The target is a YlxR family protein from Chloroflexota, possibly a single domain of it. The site considered here combines a helix, the loop that follows it and a neighbouring strand, and the binder is a nanobody. Nothing was tested at the bench, so all structures and effects on binding are a model's predictions.

Target: MRTSSRPAAGGRPRPQRTCVACRQEADQSSLVRIVRTAEGRVQVDERGKAAGRGAYLHPSAACWQRGVAGPLQGALRVTLEESDREALRAYAGRFTAPGADGHTDGDIEASV

Starting nanobody: QVQLVESGGGLVQAGDSLRLSCAASGRTSDILLMGWFRQAPGKERERVASIDMSGGTTDYADSVKGRFTISRDNAKRTLYLQMNTLKPEDTAVYYCAALSPEVTLYWGQGTQVTVSS

Co-folded model of the target and the binder:
């Protein structure tokens, strides 16, 4: 979210990473990490522990649509097949809004 | 390895309701999200509805909001799509899908829904 680190008094700065889609810095914990595995597959690294080249995206539909269209492939040095793109777009359904600008409600509430 | 089997499709009249079911089997404990997609002749497959398996958050395509309801039965590992007020433009093959942690979509075989006037 922020463009810079904000260290606490006497503490360590929070890690900052750049979203490959919108190019804005944010706390690493506020971004979703995507990795290329040793087998050359693409996966979302929810725990942040997967080995491999990583890239970061905001958990928003707009950043995922934009990222999947090009920047993510470049950042991971991988060719995204259509099946990869379809799965990544499906993952973005967890963030709700298709246009990216309307909703902050990526949360866990079951609403019927 | 996840296997998905859809059921409940058929031919109905405009204004009718249908309930689709999707039974999931195999390695289902890791599924992140399940959803329904549809593909009409000559069109690309589109997402209809999804449900996040951890918190139950649902999302719908604008064209079905207020008419369709996605739900699940965790004990049975079954996903449902209640489709009300069906329109001819809802005619499509409906697919159940499950998203794995490796960002792989598993697909069922599809079930045809045809809505006539």
């Amino acid at each position: 979210m922020r463009t810079s680190s904000r260290p606490a008094a006497g503490g360590r700065p929070r890690p900052q990473r750049t979203c490959v889609a919108c190019r804005q810095e944010a706390d690493q914990s506020s971004l979703v990490r995507i990795v290329r595995t040793a087998e050359g597959r693409v996966q979302v690294d929810e725990r942040g522990k997967a080995a491999g080249r990583g890239a970061y995206l905001h958990p928003s539909a707009a950043c995922w649509q934009r990222g999947v269209a090009g920047p993510l492939q470049g950042a991971l040095r991988v060719t995204l097949e259509e099946s990869d793109r379809e799965a990544l777009r499906a993952y973005a359904g967890r963030f709700t809004a298709p246009g990216a600008d309307g909703h902050t409600d990526g949360d866990i509430e079951a609403s019927v | 390895q996840v296997q998905l089997v859809e059921s409940g499709g058929g031919l109905v009249q405009a204004g009718d309701s249908l309930r689709l079911s999707c039974a999931a089997s195999g390695r289902t404990s890791d599924i992140l999200l399940m959803g329904w997609f549809r593909q009409a002749p000559g069109k690309e497959r589109e997402r209809v509805a999804s449900i996040d398996m951890s918190g139950g958050t649902t999302d719908y395509a604008d064209s079905v909001k207020g008419r369709f309801t996605i739900s699940r039965d965790n004990a049975k590992r079954t996903l449902y799509l209640q489709m009300n007020t069906l329109k001819p433009e809802d005619t499509a093959v409906y697919y159940c899908a499950a998203l794995s942690p490796e960002v792989t979509l598993y697909w069922g075989q599809g079930t045809q829904v045809t809505v006539s006037s």

Residues are numbered sequentially along each chain, not by an antibody scheme. Every change was made in the nanobody, and the residues it is said to touch belong to the target. Each trial was built on and compared with the parent, the best design up to that point.

Trial 1 combined L32G, G56A and L105F. Leu32 in CDR1 had rested on target Tyr91, and Leu105 in CDR3 on Glu86, Ala87 and Ala90, while Gly56 in CDR2 had no steady partner. Set against the parent, the variant was a weaker predicted binder. It could not be placed reliably. Glycine may have given up useful nonpolar surface, or phenylalanine may have crowded the helix.

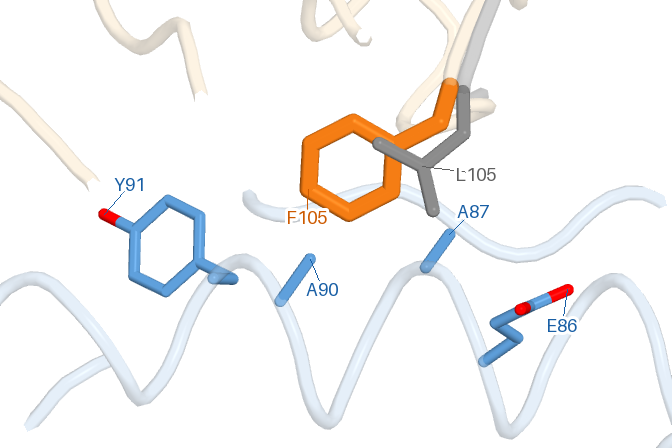
L105F on the parent's pose near target Glu86, Ala87 and Ala90, with the old side chain gray, the new one orange and target residues blue. Dashes in these pictures mark polar contacts in a single prediction; the description keeps to bonds found in a majority of the models.

Trial 2 made D52N, G56L, L99R and V103A. Asp52 in CDR2 had formed a salt bridge with target Arg94, and Gly56 had no regular contact. In CDR3, Leu99 lay against Ala87 and Tyr91, and Val103 against Gln43, Val44, Ala87 and Leu88. Predicted binding went down, and no dependable pose emerged. Charging one hydrophobic contact while shrinking another was a plausible cause.

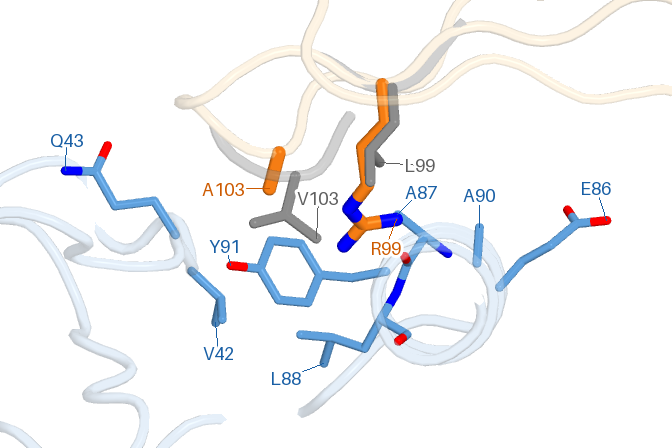
L99R and V103A on the parent's pose, near target Gln43, Ala87, Leu88 and Tyr91.

Trial 3 paired G55D, at a CDR2 position without steady contacts, with L105Y, at the leucine covering target Glu86, Ala87 and Ala90. The result was a decline in predicted binding. The pose was uncertain, but a second aromatic at 105 raised the suspicion that rings fitted poorly there.

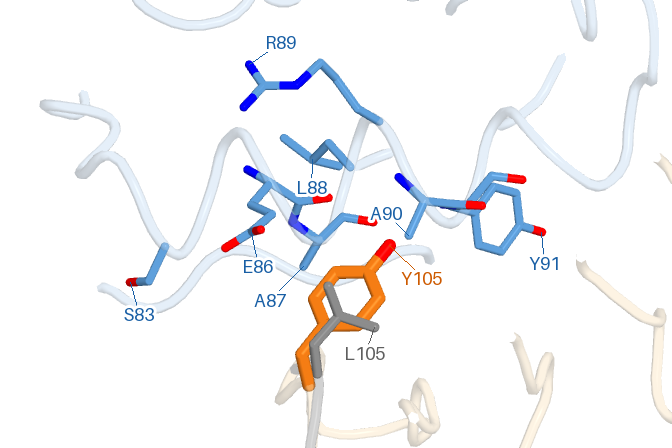
L105Y on the parent's pose, beside target Glu86, Ala87 and Ala90.

Trial 4 tested D59N alone, replacing a CDR2 aspartate that leaned on target Thr96. This variant was predicted to bind about as tightly as the parent, which was kept. The pose moved, and Asn59 hydrogen-bonded to the backbone of Gly93. A new hydrogen bond need not be a gain, since both partners must first give up bonds to water.

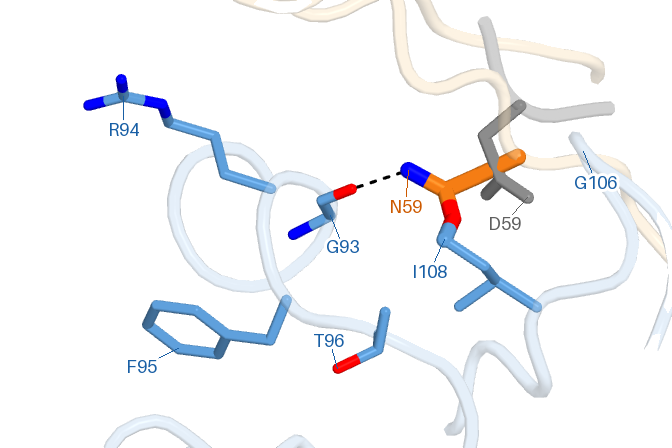
D59N with target Gly93, Arg94 and Thr96.

Trial 5 brought together L33F, T57D, P101Q and T104S. Leu33 in CDR1 had lain along target Arg94. The others only grazed the target, Thr57 in CDR2 at Thr96, and in CDR3 Pro101 at Gln43 and Val44 and Thr104 at Ala87. The model suggested that this set hindered recognition. Without a trustworthy pose the cause stayed open, though L33F altered the most substantial contact.

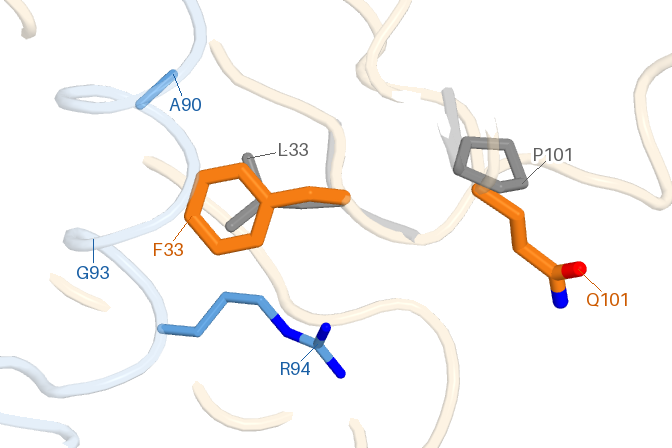
L33F and P101Q on the parent's pose, with target Ala90, Gly93 and Arg94.

Trial 6 made D52Q, at the salt bridge to target Arg94, and V103S, at the valine between the target's strand and helix. The variant was computed to be a weaker binder than the parent. Its placement was unresolved. A small polar serine probably made a poor substitute for valine beside Ala87 and Leu88.

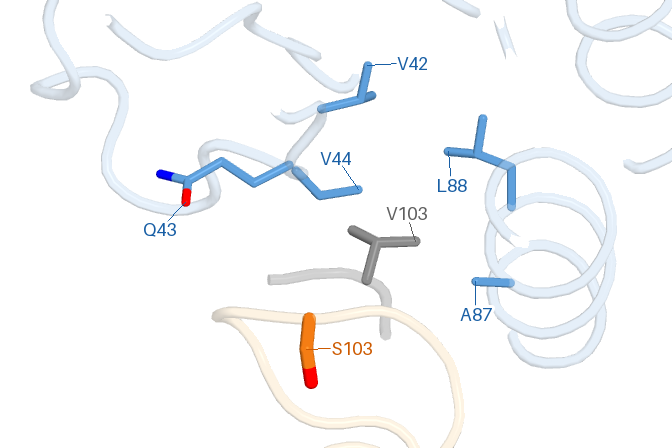
V103S on the parent's pose, among target Gln43, Val44, Ala87 and Leu88.

Trial 7 combined D59N, P101R and T104K. Asp59 had leaned on target Thr96, while Pro101 brushed Gln43 and Val44 and Lys104's predecessor, threonine, brushed Ala87. Predicted binding went up, and this became the parent. In a shifted pose, Asn59 hydrogen-bonded to Thr96, and Arg101 made a main-chain hydrogen bond with Val44. Lys104 stayed peripheral, and Val103 lost touch with Val44. Proline has no backbone NH, so replacing it may have allowed pairing with the strand, although no change was isolated.

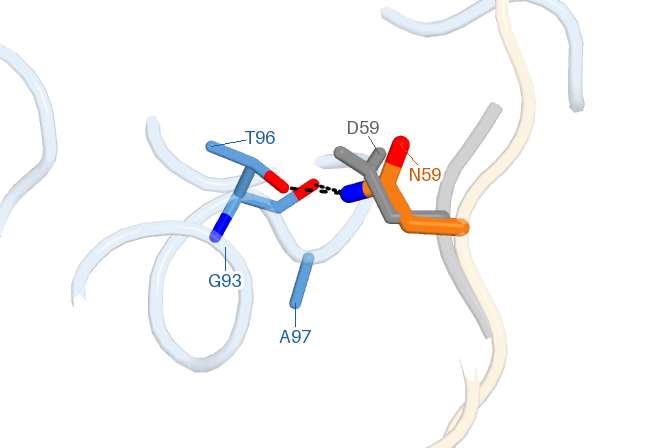
D59N beside target Gly93, Thr96 and Ala97.

Trial 8 introduced L105R alone, at the leucine on target Glu86, Ala87 and Ala90. What followed was a large decline in predicted binding, with no credible pose. Although Glu86 offered an opposite charge, the two alanines probably suited a compact nonpolar partner better.

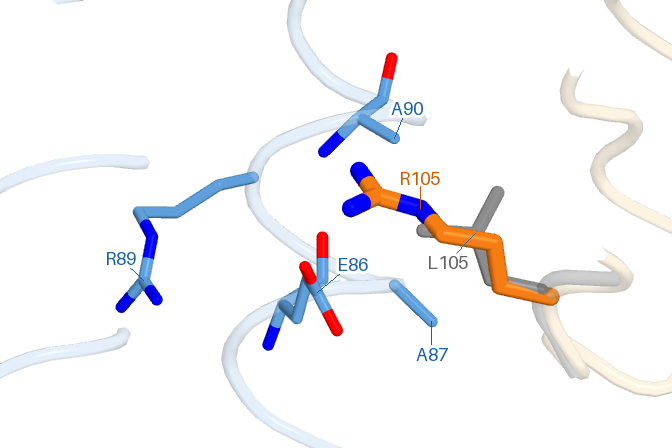
L105R on the parent's pose, near target Glu86, Ala87 and Ala90.

Trial 9 made D52T and N59D, at the residues that held target Arg94 by a salt bridge and Thr96 by a hydrogen bond. This variant was predicted to bind far less tightly than the parent. It could not be positioned with confidence. Disturbing both polar contacts of CDR2 together may have been too much.

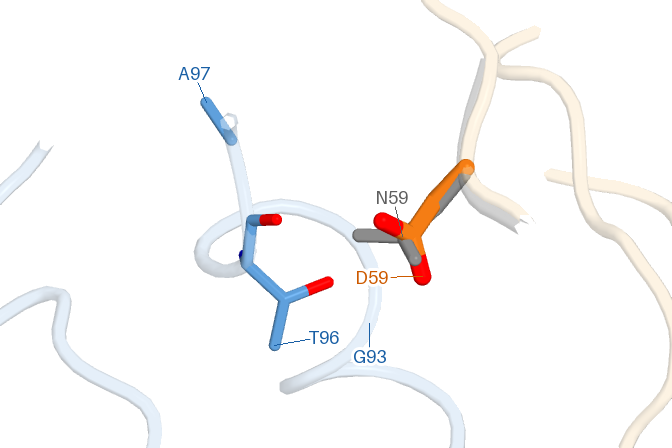
N59D on the parent's pose, with target Gly93, Thr96 and Ala97.

Trial 10 combined L32K, L33F, L99D and R101Y. Leu32 had touched target Glu46 and Tyr91, Leu33 Arg94, and Leu99 Ala87 and Tyr91, while Arg101 paired with the Val44 backbone. The model suggested that these changes greatly hindered recognition, and it settled on no pose. Placing charges on both leucines that covered Tyr91 was a likely contributor.

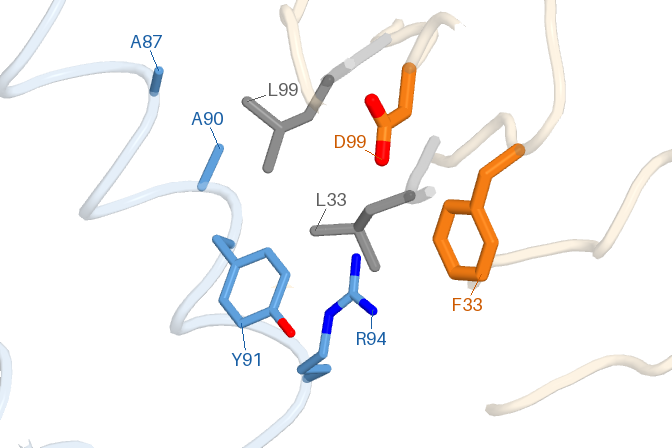
L99D and L33F with target Ala87, Tyr91 and Arg94.

Trial 11 made L32I, D52S, G55D and V103L. Leu32 had contacted target Glu46 and Tyr91, Asp52 bridged to Arg94, Gly55 had no steady partner, and Val103 met Val42, Gln43, Ala87 and Leu88. The variant was a stronger predicted binder and replaced the parent.

As the pose shifted, Asp55 took over the bridge to target Arg94, leaving Ser52 at the margin. Ile32 added Val44, and Leu103 exchanged Gln43 for Asp84. Elsewhere, Leu33 reached Tyr91, Asn59 lay against Arg94 and hydrogen-bonded to its backbone, and Leu105 left Ala87. Relocating the acid and refitting the hydrophobic side chains could both have helped.

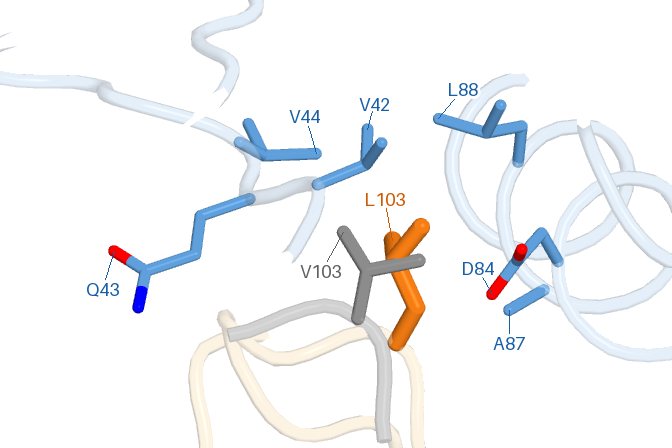
V103L among target Val42, Asp84, Ala87 and Leu88.

Trial 12 tested T57D alone, at a threonine that only skimmed target Arg94. Predicted binding went up, and the change was carried forward. The pose moved, but Asp57 also just skimmed Arg94, so direct contact did not explain the gain. Charge attraction, which acts at a distance, might have. The same change had appeared in the losing set of trial 5, showing how little a group says about each member.

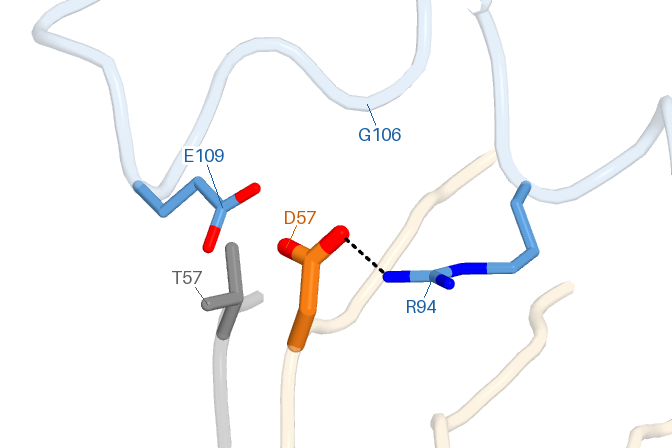
T57D near target Arg94.

Trial 13 introduced L33Y, D57Y and R101N. Leu33 had rested on target Tyr91 and Arg94, Asp57 was at the fringe of Arg94, and Arg101 bonded to the Val44 main chain. The result was a steep decline in predicted binding. No reliable pose was found, but extra bulk at 33 and the loss of the acid at 57 were both candidates.

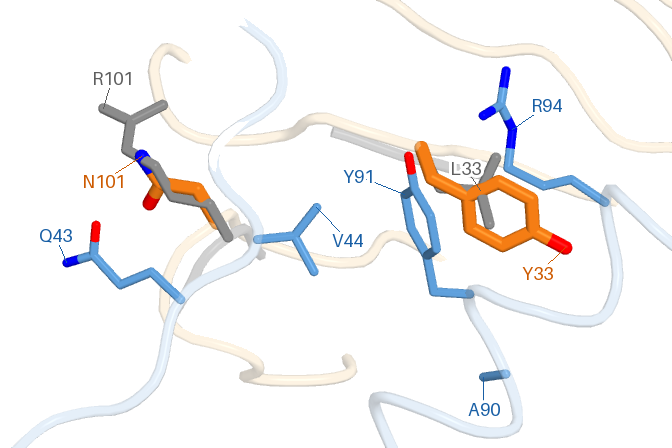
L33Y and R101N with target Val44, Tyr91 and Arg94.

Trial 14 made N59D alone, at the asparagine that lay against target Arg94 and bonded to its backbone. This variant was predicted to bind much less tightly than the parent. Asp59 lost the bond and made only glancing contact with Gly93, Arg94, Thr96 and Ala97. Unlike an amide, a carboxylate cannot donate a hydrogen bond, and here it joined a loop already carrying Asp55 and Asp57. That altered setting may explain why the two residues had been equivalent in trial 4.

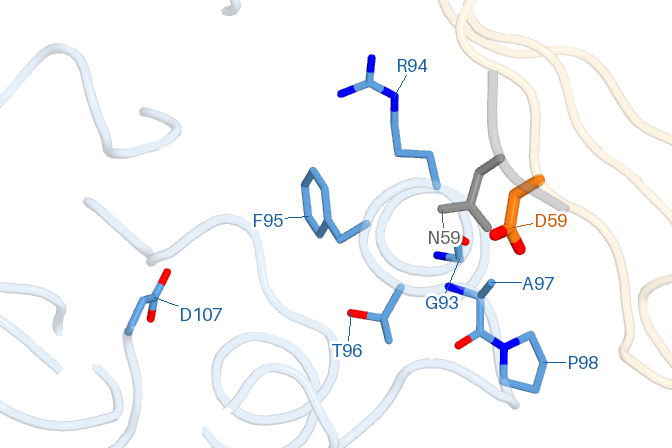
N59D beside target Gly93, Arg94, Thr96 and Ala97.

Trial 15 combined L33F, S52Q and N59I. Leu33 had covered target Tyr91 and Arg94, Ser52 grazed Glu46 and Arg94, and Asn59 held the Arg94 backbone. The model suggested that the set strongly hindered recognition. In a shifted pose, Phe33 traded Arg94 for Ala90, and Ile59 touched Arg94 without a hydrogen bond. Gln52 bonded to both Glu46 and Arg94, which apparently did not make up for those losses.

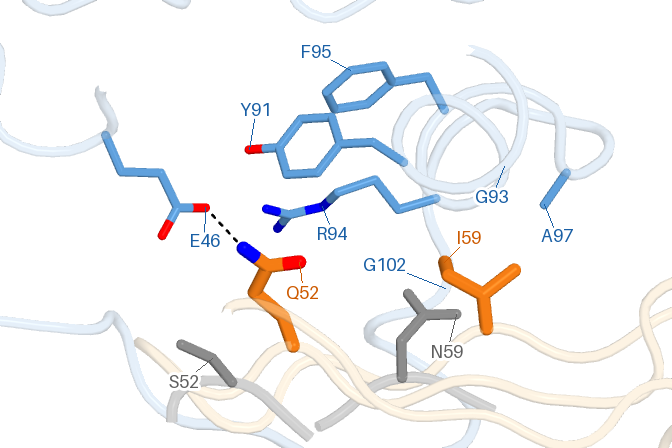
N59I and S52Q with target Glu46, Tyr91 and Arg94.

Trial 16 made M53T in CDR2 and S100A in CDR3, where neither old residue had a steady target contact. The variant was a stronger predicted binder and became the parent. Neither new residue gained a partner, and the nanobody's Glu102 lost contact with target Gln43. The contacts did not explain the gain, though an effect on loop shape was possible.

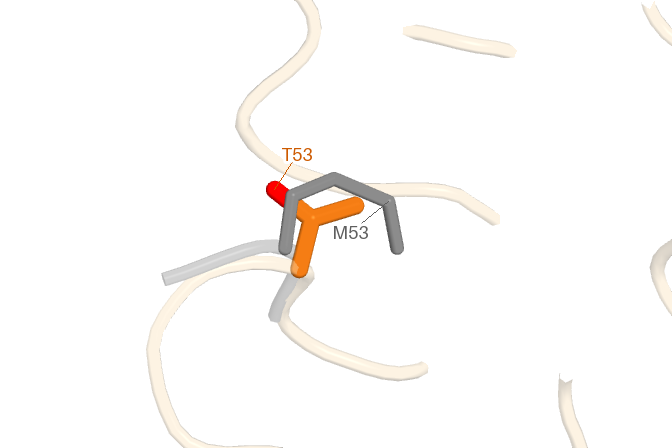
M53T, with no target residue close enough to be drawn.

Trial 17 tested R101K, at the arginine paired with the backbone of target Val44. Predicted binding stayed put, and the parent was retained. Lys101 kept the same bond despite a shift in pose, as one would expect for a main-chain contact and a similarly long, basic side chain.

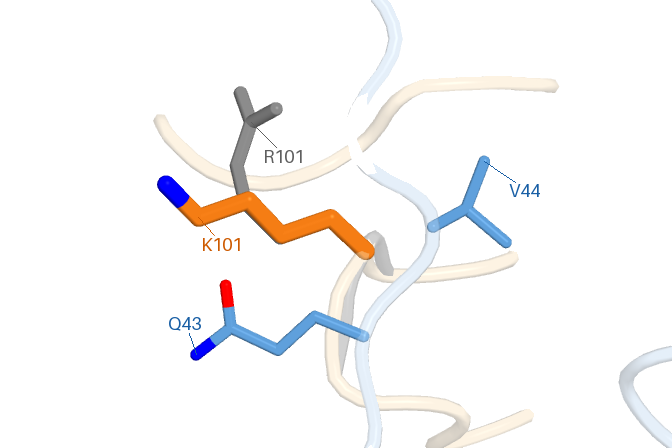
R101K beside target Gln43 and Val44.

Trial 18 introduced L33M and N59K. Leu33 had touched target Tyr91 and Arg94, and Asn59 had bonded to the Arg94 backbone. The result was a decline in predicted binding. Met33 kept both partners and Arg101 gained Gln43, but Lys59 lay against Arg94 without the hydrogen bond. That loss, with like charges brought together, was the likelier cause.

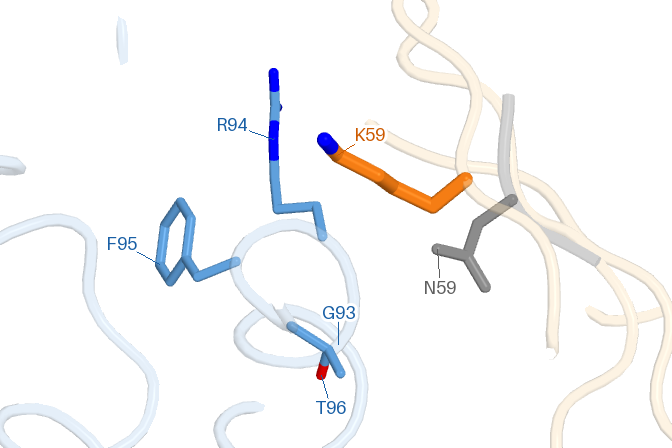
N59K with target Gly93, Arg94 and Thr96.

Trial 19 paired S52N with N59Q. Ser52 had lightly touched target Arg94, while Asn59 rested against it and bonded to its backbone. This variant was predicted to bind less tightly than the parent. Gln59 preserved both contacts, and Asn52 met Arg94 and hydrogen-bonded to Glu46, so lost contacts were not the explanation. The pose moved, perhaps to accommodate the longer side chains.

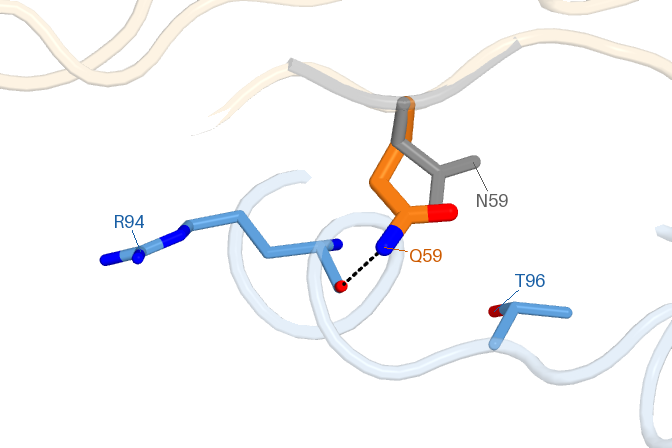
N59Q near target Arg94 and Thr96, with the parent laid onto the new pose.

The best design was therefore that of trial 16, carrying L32I, D52S, M53T, G55D, T57D, D59N, S100A, P101R, V103L and T104K. It was predicted to bind far better than the starting nanobody.

Best design: QVQLVESGGGLVQAGDSLRLSCAASGRTSDIILMGWFRQAPGKERERVASISTSDGDTNYADSVKGRFTISRDNAKRTLYLQMNTLKPEDTAVYYCAALARELKLYWGQGTQVTVSS

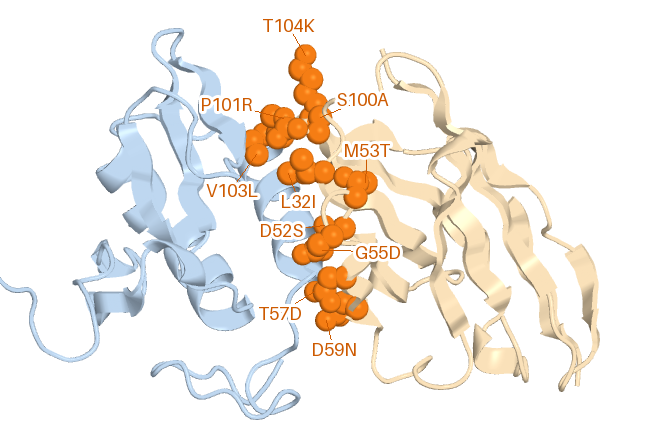
The whole complex, with the target pale blue, the nanobody pale orange and side chains that differ from the start as orange spheres.

In this confidently modelled interface, the predictions favored aliphatic side chains over the target's helix and strand. Ile32, Leu33 and Leu99 surrounded target Tyr91, Leu103 sat among Val42, Asp84, Ala87 and Leu88, and Leu105 covered Glu86 and Ala90. At 101, arginine or lysine supported the backbone bond to Val44.

Around target Arg94, the predictions favored acids at 55 and 57, both forming salt bridges in the best design, with a small serine at 52 and asparagine at 59 to hold the backbone. The nanobody's Ser54 added a hydrogen bond to target Glu46, and its framework Arg47 rested on Gly93.

The clearest things to avoid were arginine at 105 and, once the neighbouring acids were in place, aspartate at 59. With less certainty, because they came in groups, the predictions also disfavored aromatics at 33 or 105, charges at 32 or 99, smaller residues at 103, and longer side chains at 52 or 59.